User: The target is an ABC transporter from Pseudomonadota, possibly just one domain of it: MLAVDGVSKSFSGLRAVDGVSFTVTPGEIIGIIGPNGSGKTTLLNTLSGALRPSSGTIRLGGIVLNGMRAHQIARLGLARTFQLVRVMPDLTVAENVAAAQLFSTTNGSGATASELLDLVGLGKLQETPASELTYIDQKRLELARALALQPRLVLLDEWLAGLNPSELETGIALIAKLRDRGLTIIMVEHVMDAIRALCSHCIVMNAGSVIARGAPEAVLSDPKVVAAYLGGDDA

The starting design is a 78-residue minibinder: MSEEEKEKLREEIAEALRRIYERYMDAYEELVVETGDPETIEDFEKEFEAMIKRFFRILKRAENASEEELRRILEELQ

Predicted complex (target, then binder):
């Protein structure tokens, strides 16, 4: 599905991402975790085309993504929540999804806006202006917008951040539902309960590099990973 | 008027709208994000929202348009 081979990104000589390699298998949820400043966001920006890699290769289904713009990569099936263009507050929930569908690769075979909104739990709010949504419903809308592109792979960029415990439980269930329907997912998260509940495999970043990989239980107990988080996320 | 010809024109209209969208996204990625100026970003996002509203109006017009109207719409998108 996705192959990331030796990807680096530098800013003024500082390597924010340093020789990162991994692959993603169809139908997996892969967790990317690490302390703040570890390079996770830079890596996601590089995969999605918001940043160009300084070196290394990114392939989606055998197609090299290097040099493509973010909207071109999205049309190839690598979609991301919280895209560069934000939810349009004066448009309805349904109109926001329809706008994303307008520019997907389409031959009329995708789900309708109404079906996507039902899937993410917004079916009763279709005619509501997006500005009137609660925080969790804004996240649901962002997810529906990403799904509107008919992706092969979705990048969830801290999608569960800021949720209370009840909302988090609901968000985890939704992501699990999407995986169970066959969606391939990469998620950057700080919420370890979500990583444990959802991910088949994790990649831990620190200081731009991968310091551990494996199943959530193994990775979260790894002394190197615990040391990287000392005084941080486990509190 | 051929229904086949009208459908071809509707497809050309959709492709023209997609090209306009792609130009906006290119500008956003190169200028607005790289500069980071909040006022420039806000102005661009307002223009983008207005553009999307206009696209919806154009597509609605095209659904029931005669061949002549479809050709006129396509010329407007030049």
């Amino acid at each position: 599905m996705l192959a990331v081979d030796g990807v680096s990104k530098s800013f003024s000589g500082l390597r924010a991402v340093d020789g990162v390699s991994f692959t993603v298998t169809p139908g997996e949820i892969i967790g990317i975790i690490g302390p703040n400043g570890s390079g996770k966001t830079t890596l996601l920006n590089t995969l999605s085309g918001a940043l160009r890699p300084s070196s290394g290769t990114i392939r989606l289904g055998g197609i090299v993504l290097n040099g493509m713009r973010a909207h071109q990569i999205a049309r190839l099936g690598l979609a991301r929540t919280f895209q560069l263009v934000r939810v349009m507050p004066d448009l309805t929930v349904a109109e926001n999804v329809a706008a994303a569908q307008l520019f997907s690769t389409t031959n009329g075979s995708g789900a309708t806006a109404s079906e996507l909104l039902d899937l993410v739990g917004l079916g009763k709010l279709q005619e509501t202006p997006a500005s009137e949504l609660t925080y969790i419903d804004q996240k649901r809308l962002e997810l529906a917008r990403a799904l509107a592109l008919q992706p092969r792979l979705v990048l969830l960029d801290e999608w569960l951040a800021g949720l209370n415990p009840s909302e988090l439980e609901t968000g985890i269930a939704l992501i699990a539902k999407l995986r169970d329907r066959g969606l391939t997912i990469i998620m950057v998260e700080h919420v370890m309960d979500a990583i444990r509940a959802l991910c088949s495999h994790c990649i831990v970043m620190n200081a731009g590099s991968v310091i551990a990989r494996g199943a959530p239980e193994a990775v979260l107990s790894d002394p190197k990973v615990v040391a990287a988080y000392l005084g941080g996320d486990d509190a | 008027m051929s229904e086949e010809e009208k459908e071809k024109l509707r497809e050309e209209i959709a492709e023209a709208l997609r090209r306009i969208y792609e130009r906006y996204m290119d500008a956003y990625e190169e200028l607005v994000v790289e500069t980071g100026d909040p006022e420039t970003i806000e102005d661009f996002e307002k223009e983008f929202e207005a553009m999307i509203k206009r696209f919806f109006r154009i597509l609605k017009r095209a659904e029931n348009a005669s061949e002549e109207e479809l050709r006129r719409i396509l010329e407007e998108l030049q």

Where does it sit?

Advisor: Two binder helices cover a site that includes the target's helical residues H71, R75, E95, A98, A99, L102 and F103, and loop residues such as A50, R69, F82, L84, M88, D90 and L91. All structures and binding outcomes here are computed, with no experiment behind them.

User: Is D26L+E45L+F56H expected to increase the binder's affinity?

Advisor: No, a large decrease is expected. D26, on helix 1, forms a salt bridge with target R69 and a hydrogen bond to target H71, which leucine cannot do. On helix 2, E45 only grazes the target, while F56 lies against target E95, A98 and A99. The mutant has no reliable pose, so its new contacts are unknown.

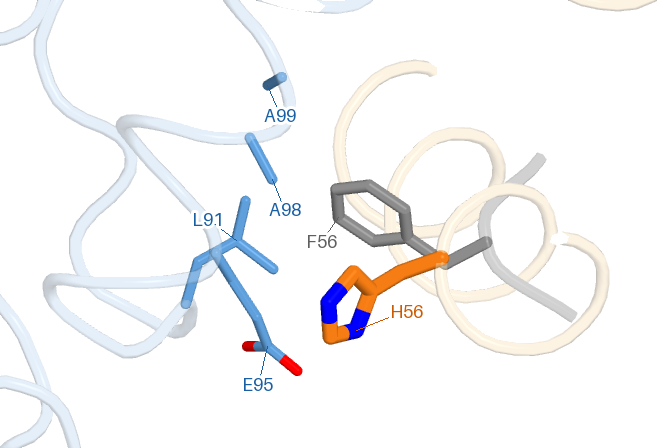
F56H beside target L91, E95, A98 and A99, with the old side chain gray, the new one orange and target residues blue. These views use one predicted model apiece and draw its polar contacts as dashes; the text follows the consensus of the predictions, so the two can differ.

User: Does L17Y+F55V+L59F make the binder stick better?

Advisor: No, predicted binding gets worse. L17, on helix 1, brushes target F103. On helix 2, F55 covers target L102 and F103, and L59 meets L102. Rearranging bulk around this hydrophobic patch may spoil the fit, but the model cannot place the mutant with confidence.

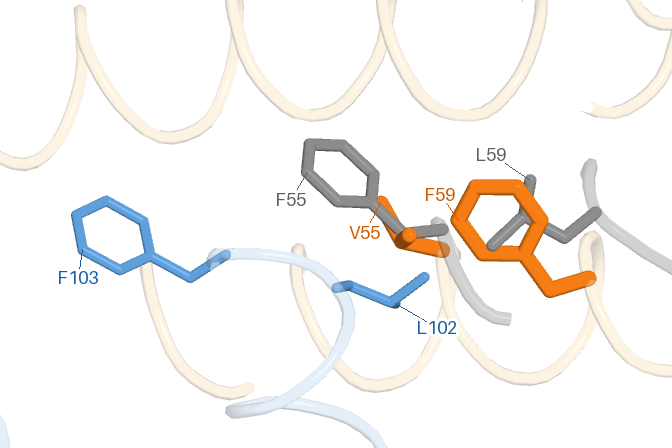
F55V and L59F near target L102 and F103.

User: Does R18K+Y21P+E22K improve or worsen binding?

Advisor: It is predicted to worsen it. These helix 1 positions normally touch target F103, through R18 and Y21, and target H71, through E22. No dependable pose emerges. Proline probably disrupts the helix, and the charge reversal at 22 could also contribute.

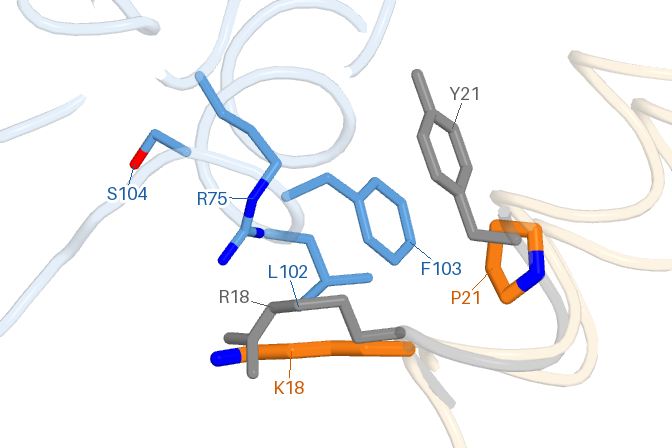
R18K and Y21P, laid onto the earlier design's pose, near target R75, L102, F103 and S104.

User: How does F56Y+N64T change affinity?

Advisor: It probably lowers it, by the prediction. Tyrosine adds a hydroxyl to the ring facing target E95, A98 and A99, while N64, on helix 2, has no consistent target contact. The pose becomes uncertain, and the starting contacts don't show which swap is responsible.

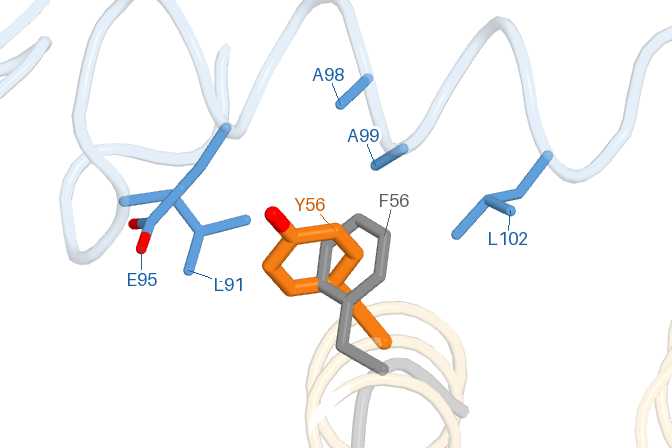
F56Y beside target L91, E95, A98, A99 and L102.

User: Is F55Y+F56H better, worse or the same as the best design so far?

Advisor: Much worse, as modelled. Both phenylalanines lie on the largely nonpolar target helix carrying A98, A99, L102 and F103. Burying more polar rings there may be costly, though no trustworthy pose is available to check.

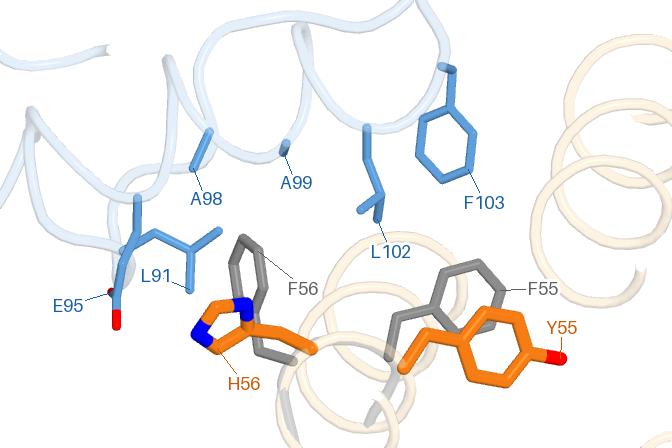
F55Y and F56H, laid onto the earlier design's pose, near target E95, A98, A99, L102 and F103.

User: Is L17I+Y28R+K53L expected to raise affinity?

Advisor: No, a decrease is expected. Y28, on helix 1, rests on target L84 and V85 and hydrogen-bonds to the L84 backbone, so arginine brings charge to a greasy spot. K53, on helix 2, touches target L91, and L17 is peripheral. With the mutant's placement unresolved, Y28R is only a suspect.

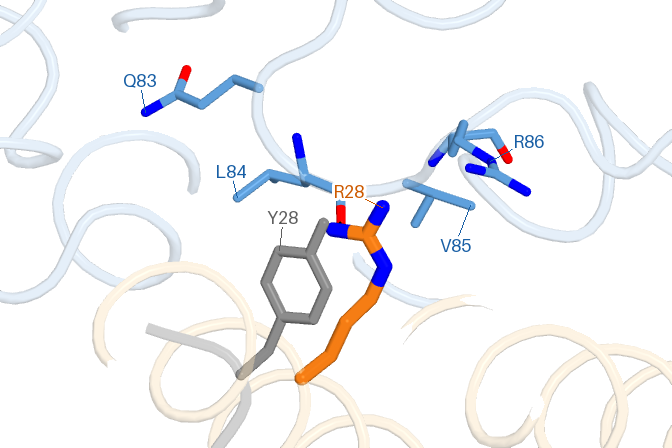
Y28R beside target Q83, L84, V85 and R86.

User: Does M25I+E30Q+K53R tighten binding?

Advisor: No, predicted binding stays roughly where it was. On helix 1, I25 gives up methionine's contacts with target H71 and V85, and Q30 trades a salt bridge with target R69 for a hydrogen bond to the target's A50 backbone. R53 keeps target L91 and adds a hydrogen bond to the target's D90 backbone. Gains and losses appear to cancel, and the starting design stays the best so far.

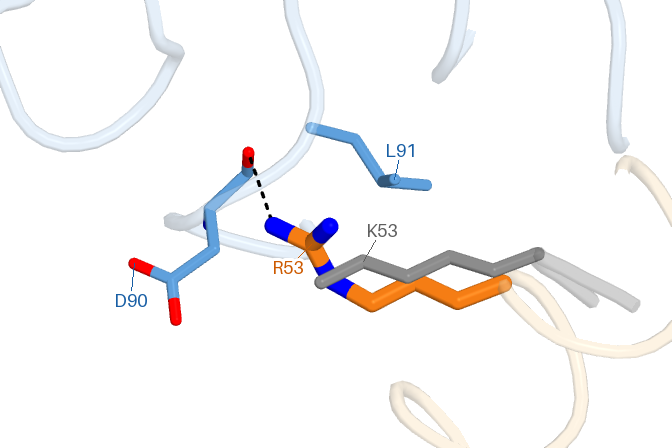
K53R beside target D90 and L91.

User: Does L17F+Y21L+K53N help or hurt?

Advisor: It hurts badly in the prediction, and no credible pose remains. The binder loses the Y21 ring against target F103, gains a ring at nearby 17, and shortens the side chain reaching target L91. One reading is that a ring at 17 cannot stand in for the one at 21.

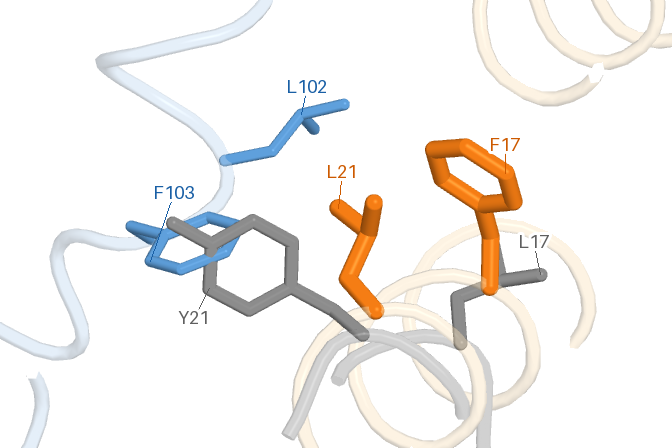
Y21L and L17F near target L102 and F103.

User: What does L17W+E30W+F56H do to affinity?

Advisor: It probably lowers it sharply, with no well-defined complex predicted. Tryptophan adds bulk near target F103 and replaces the E30 salt bridge with target R69. Every mutant with F56H has fared very poorly, suggesting histidine suits the target's A98 and A99 surface badly, although it never appears alone.

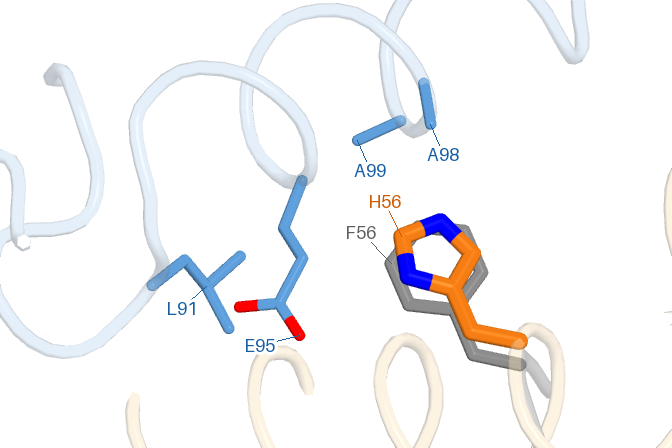
F56H beside target L91, E95, A98 and A99.

User: How does F55Y+F56M compare with the best design so far?

Advisor: It is predicted to be worse. Position 55 gains a hydroxyl near target L102 and F103, and 56 becomes a flexible chain. Methionine is hydrophobic but may cover target A98 and A99 less well than a flat ring. The pose is too uncertain to separate these effects.

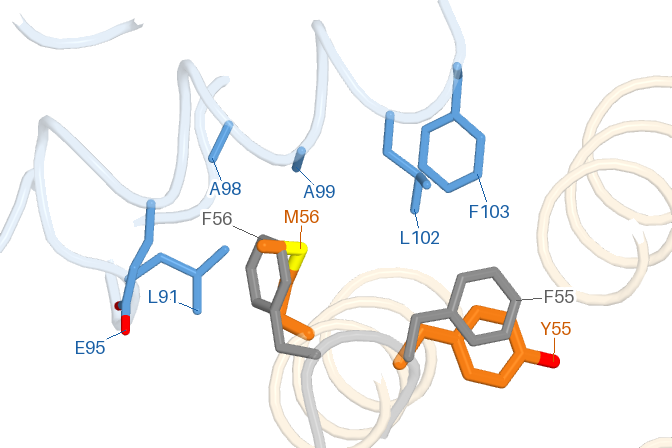
F56M and F55Y near target E95, A98, A99, L102 and F103.

User: Should E22D+E29M+E49N increase affinity?

Advisor: Yes, an increase is expected. D22 keeps target H71 and gains a salt bridge with target R75. M29, on helix 1, loses glutamate's hydrogen bond to the target's A70 backbone but settles against target A50, A70 and F82, suitable neighbours for a nonpolar chain. N49, on helix 2, keeps target M88 and gives up backbone hydrogen bonds to target D90 and L91, but also removes a negative charge close to D90. Any of these could help, and all three are carried forward.

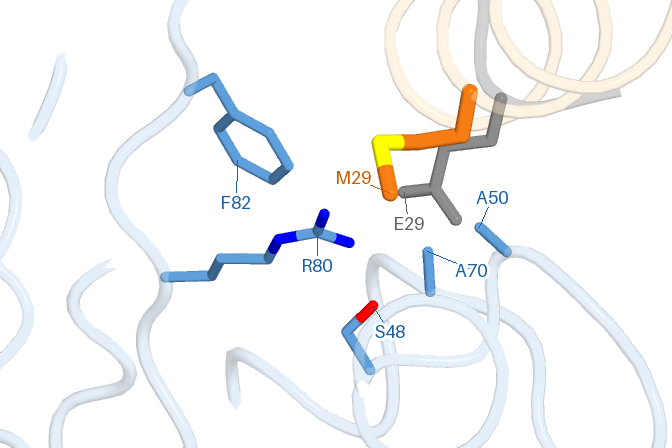
E29M, with the old binder laid onto the new pose, near target S48, A50, A70, R80 and F82.

User: Does Y21E+F48Y make it hold on better?

Advisor: No, modelled binding weakens. In the best design so far, Y21 touches target F103 and hydrogen-bonds to target S104. E21 loses that bond and puts a charge against F103. On helix 2, Y48 loses phenylalanine's contact with target M88 and only skims F103. Both swaps plausibly weaken hydrophobic packing.

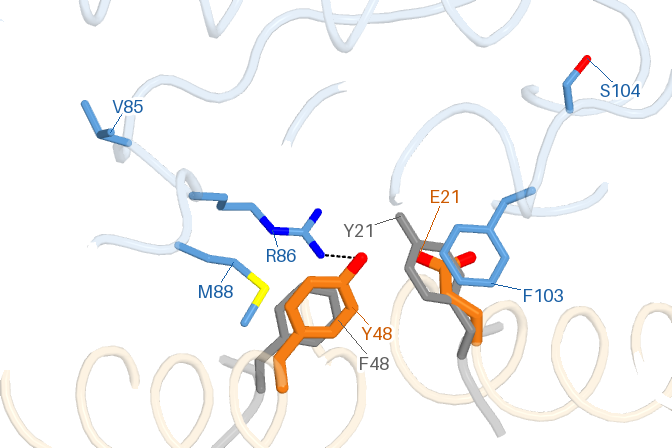
Y21E and F48Y near target V85, R86, M88, F103 and S104.

User: Does V32I+L59S improve or worsen binding?

Advisor: It improves it in the prediction. Position 32, on helix 1, shifts from target L84 to F82, and position 59 from target F103 to L102. Binder R18 now hydrogen-bonds to the target's F103 and S104 backbone instead of L102, while binder Y21 loses its bond to S104. The smaller serine may let the helices settle differently, but the contacts don't clearly explain the gain. Both swaps are kept.

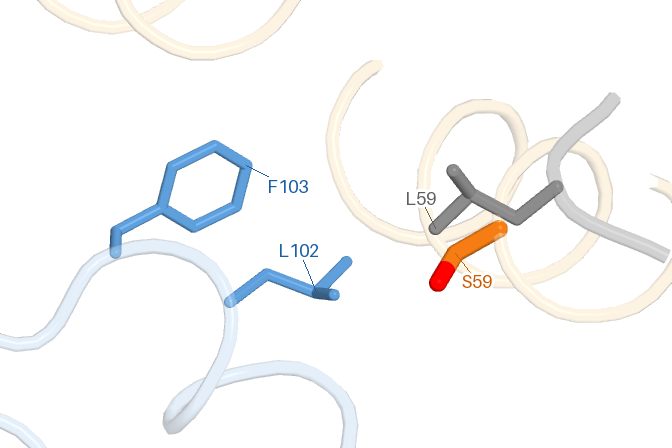
L59S beside target L102 and F103.

User: How does D22H+Y28T+E45D affect affinity?

Advisor: It probably lowers it greatly, going by the model. H22 touches target H71 and R75 but loses the salt bridge. T28 no longer reaches target F82, and binder R18 loses its backbone hydrogen bonds to target F103 and S104. D45 forms a salt bridge with target R86, apparently too little to compensate.

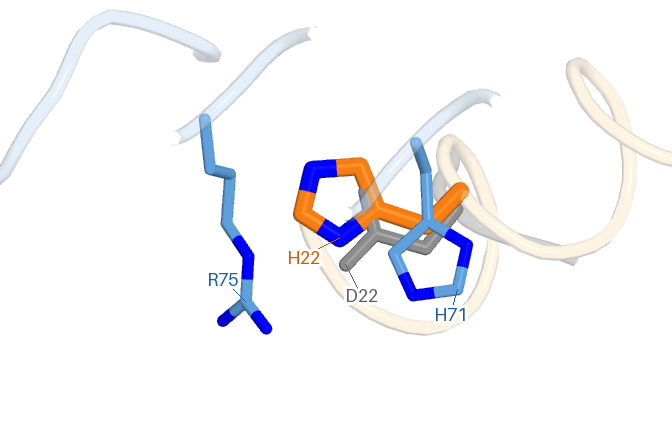
D22H beside target H71 and R75.

User: Is M25L+Y28L better, worse or the same?

Advisor: About the same, as predicted. L25 keeps target H71 while losing Q83, and L28 still lies against target F82. This suggests that position 28 needs hydrophobic reach more than an aromatic ring. The mutant is not carried forward.

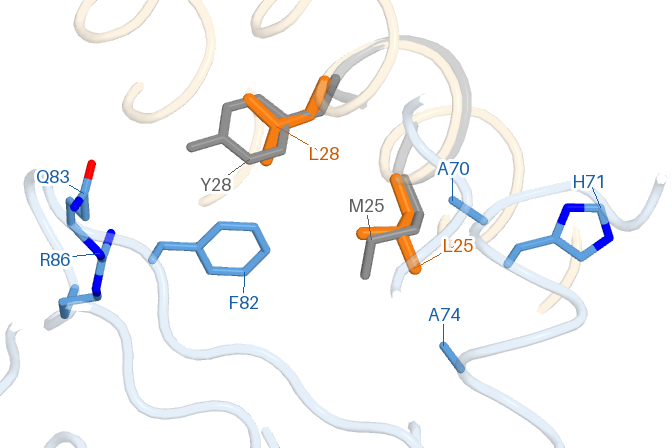
M25L and Y28L near target H71, F82, Q83 and R86.

User: Is M25L+K53Q+F56Y expected to raise affinity?

Advisor: Yes, an increase is expected. L25 again keeps target H71. Q53 gives up lysine's salt bridge with target D90 but stays on L91. Y56 retains target E95, A98 and A99 and adds L91, and binder R18 regains its hydrogen bond to the target's L102 backbone. Wider coverage at 56 may help, but F56Y also appeared in a weaker mutant of the starting design, so its effect may depend on the other swaps. All three are kept.

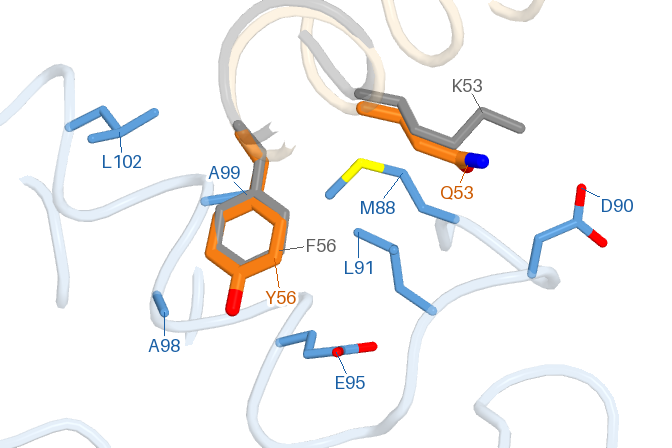
F56Y and K53Q near target D90, L91, E95, A98 and A99.

User: Does Y21M+Y28W+I52W make the binder stick better?

Advisor: No, predicted binding is far worse. M21 still meets target F103, and W28 keeps target F82 and adds R86. W52, on helix 2, keeps target M88 and F103 and adds a hydrogen bond to the target's A99 backbone. Binder R18 loses target R75, and binder V33 loses target N45. These contacts hardly explain so large a drop, though crowding by the tryptophans or loss of the ring at 21 might.

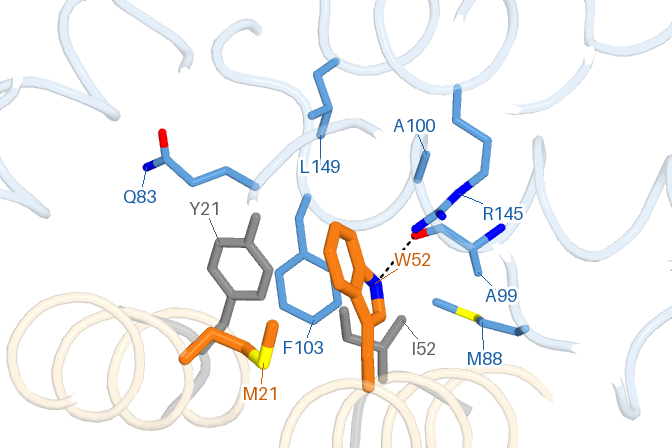
I52W and Y21M near target M88, A99, A100 and F103.

User: Which design is best overall?

Advisor: The one carrying E22D+M25L+E29M+V32I+E49N+K53Q+F56Y+L59S. It has a confidently modelled interface and is predicted to bind far better than the start: MSEEEKEKLREEIAEALRRIYDRYLDAYMELIVETGDPETIEDFEKEFNAMIQRFYRISKRAENASEEELRRILEELQ

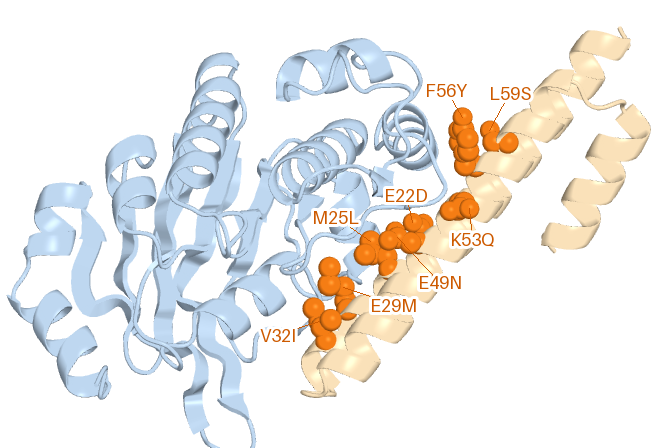
The final complex, with the target pale blue, the binder pale orange and side chains that differ from the start as orange spheres.

User: What does this target want from a binder?

Advisor: The predictions favor hydrophobic cover for the target's M88, L91, A98, A99 and F103, supplied by binder Y21, I52, F55 and tyrosine or phenylalanine at 56. They favor acidic side chains facing the target's arginines: binder D22 at R75, D26 at R69 and E45 at R86. Binder R18 contributes hydrogen bonds to the target backbone from L102 to S104.

Helix 1 also does well with nonpolar side chains: leucine or methionine at 25 against target H71, tyrosine or leucine at 28 against target F82, and methionine at 29 and valine at 33 against target A50. On helix 2, neutral N49 and Q53 and a small S59 fit the best design.

The predictions argue against histidine at 56, replacing Y21 or F55, a short or charged residue at 28, and paired tryptophans at 28 and 52. An acid at 49, next to target D90, also looks worth avoiding. Since every mutant combines swaps, each of these preferences is an inference.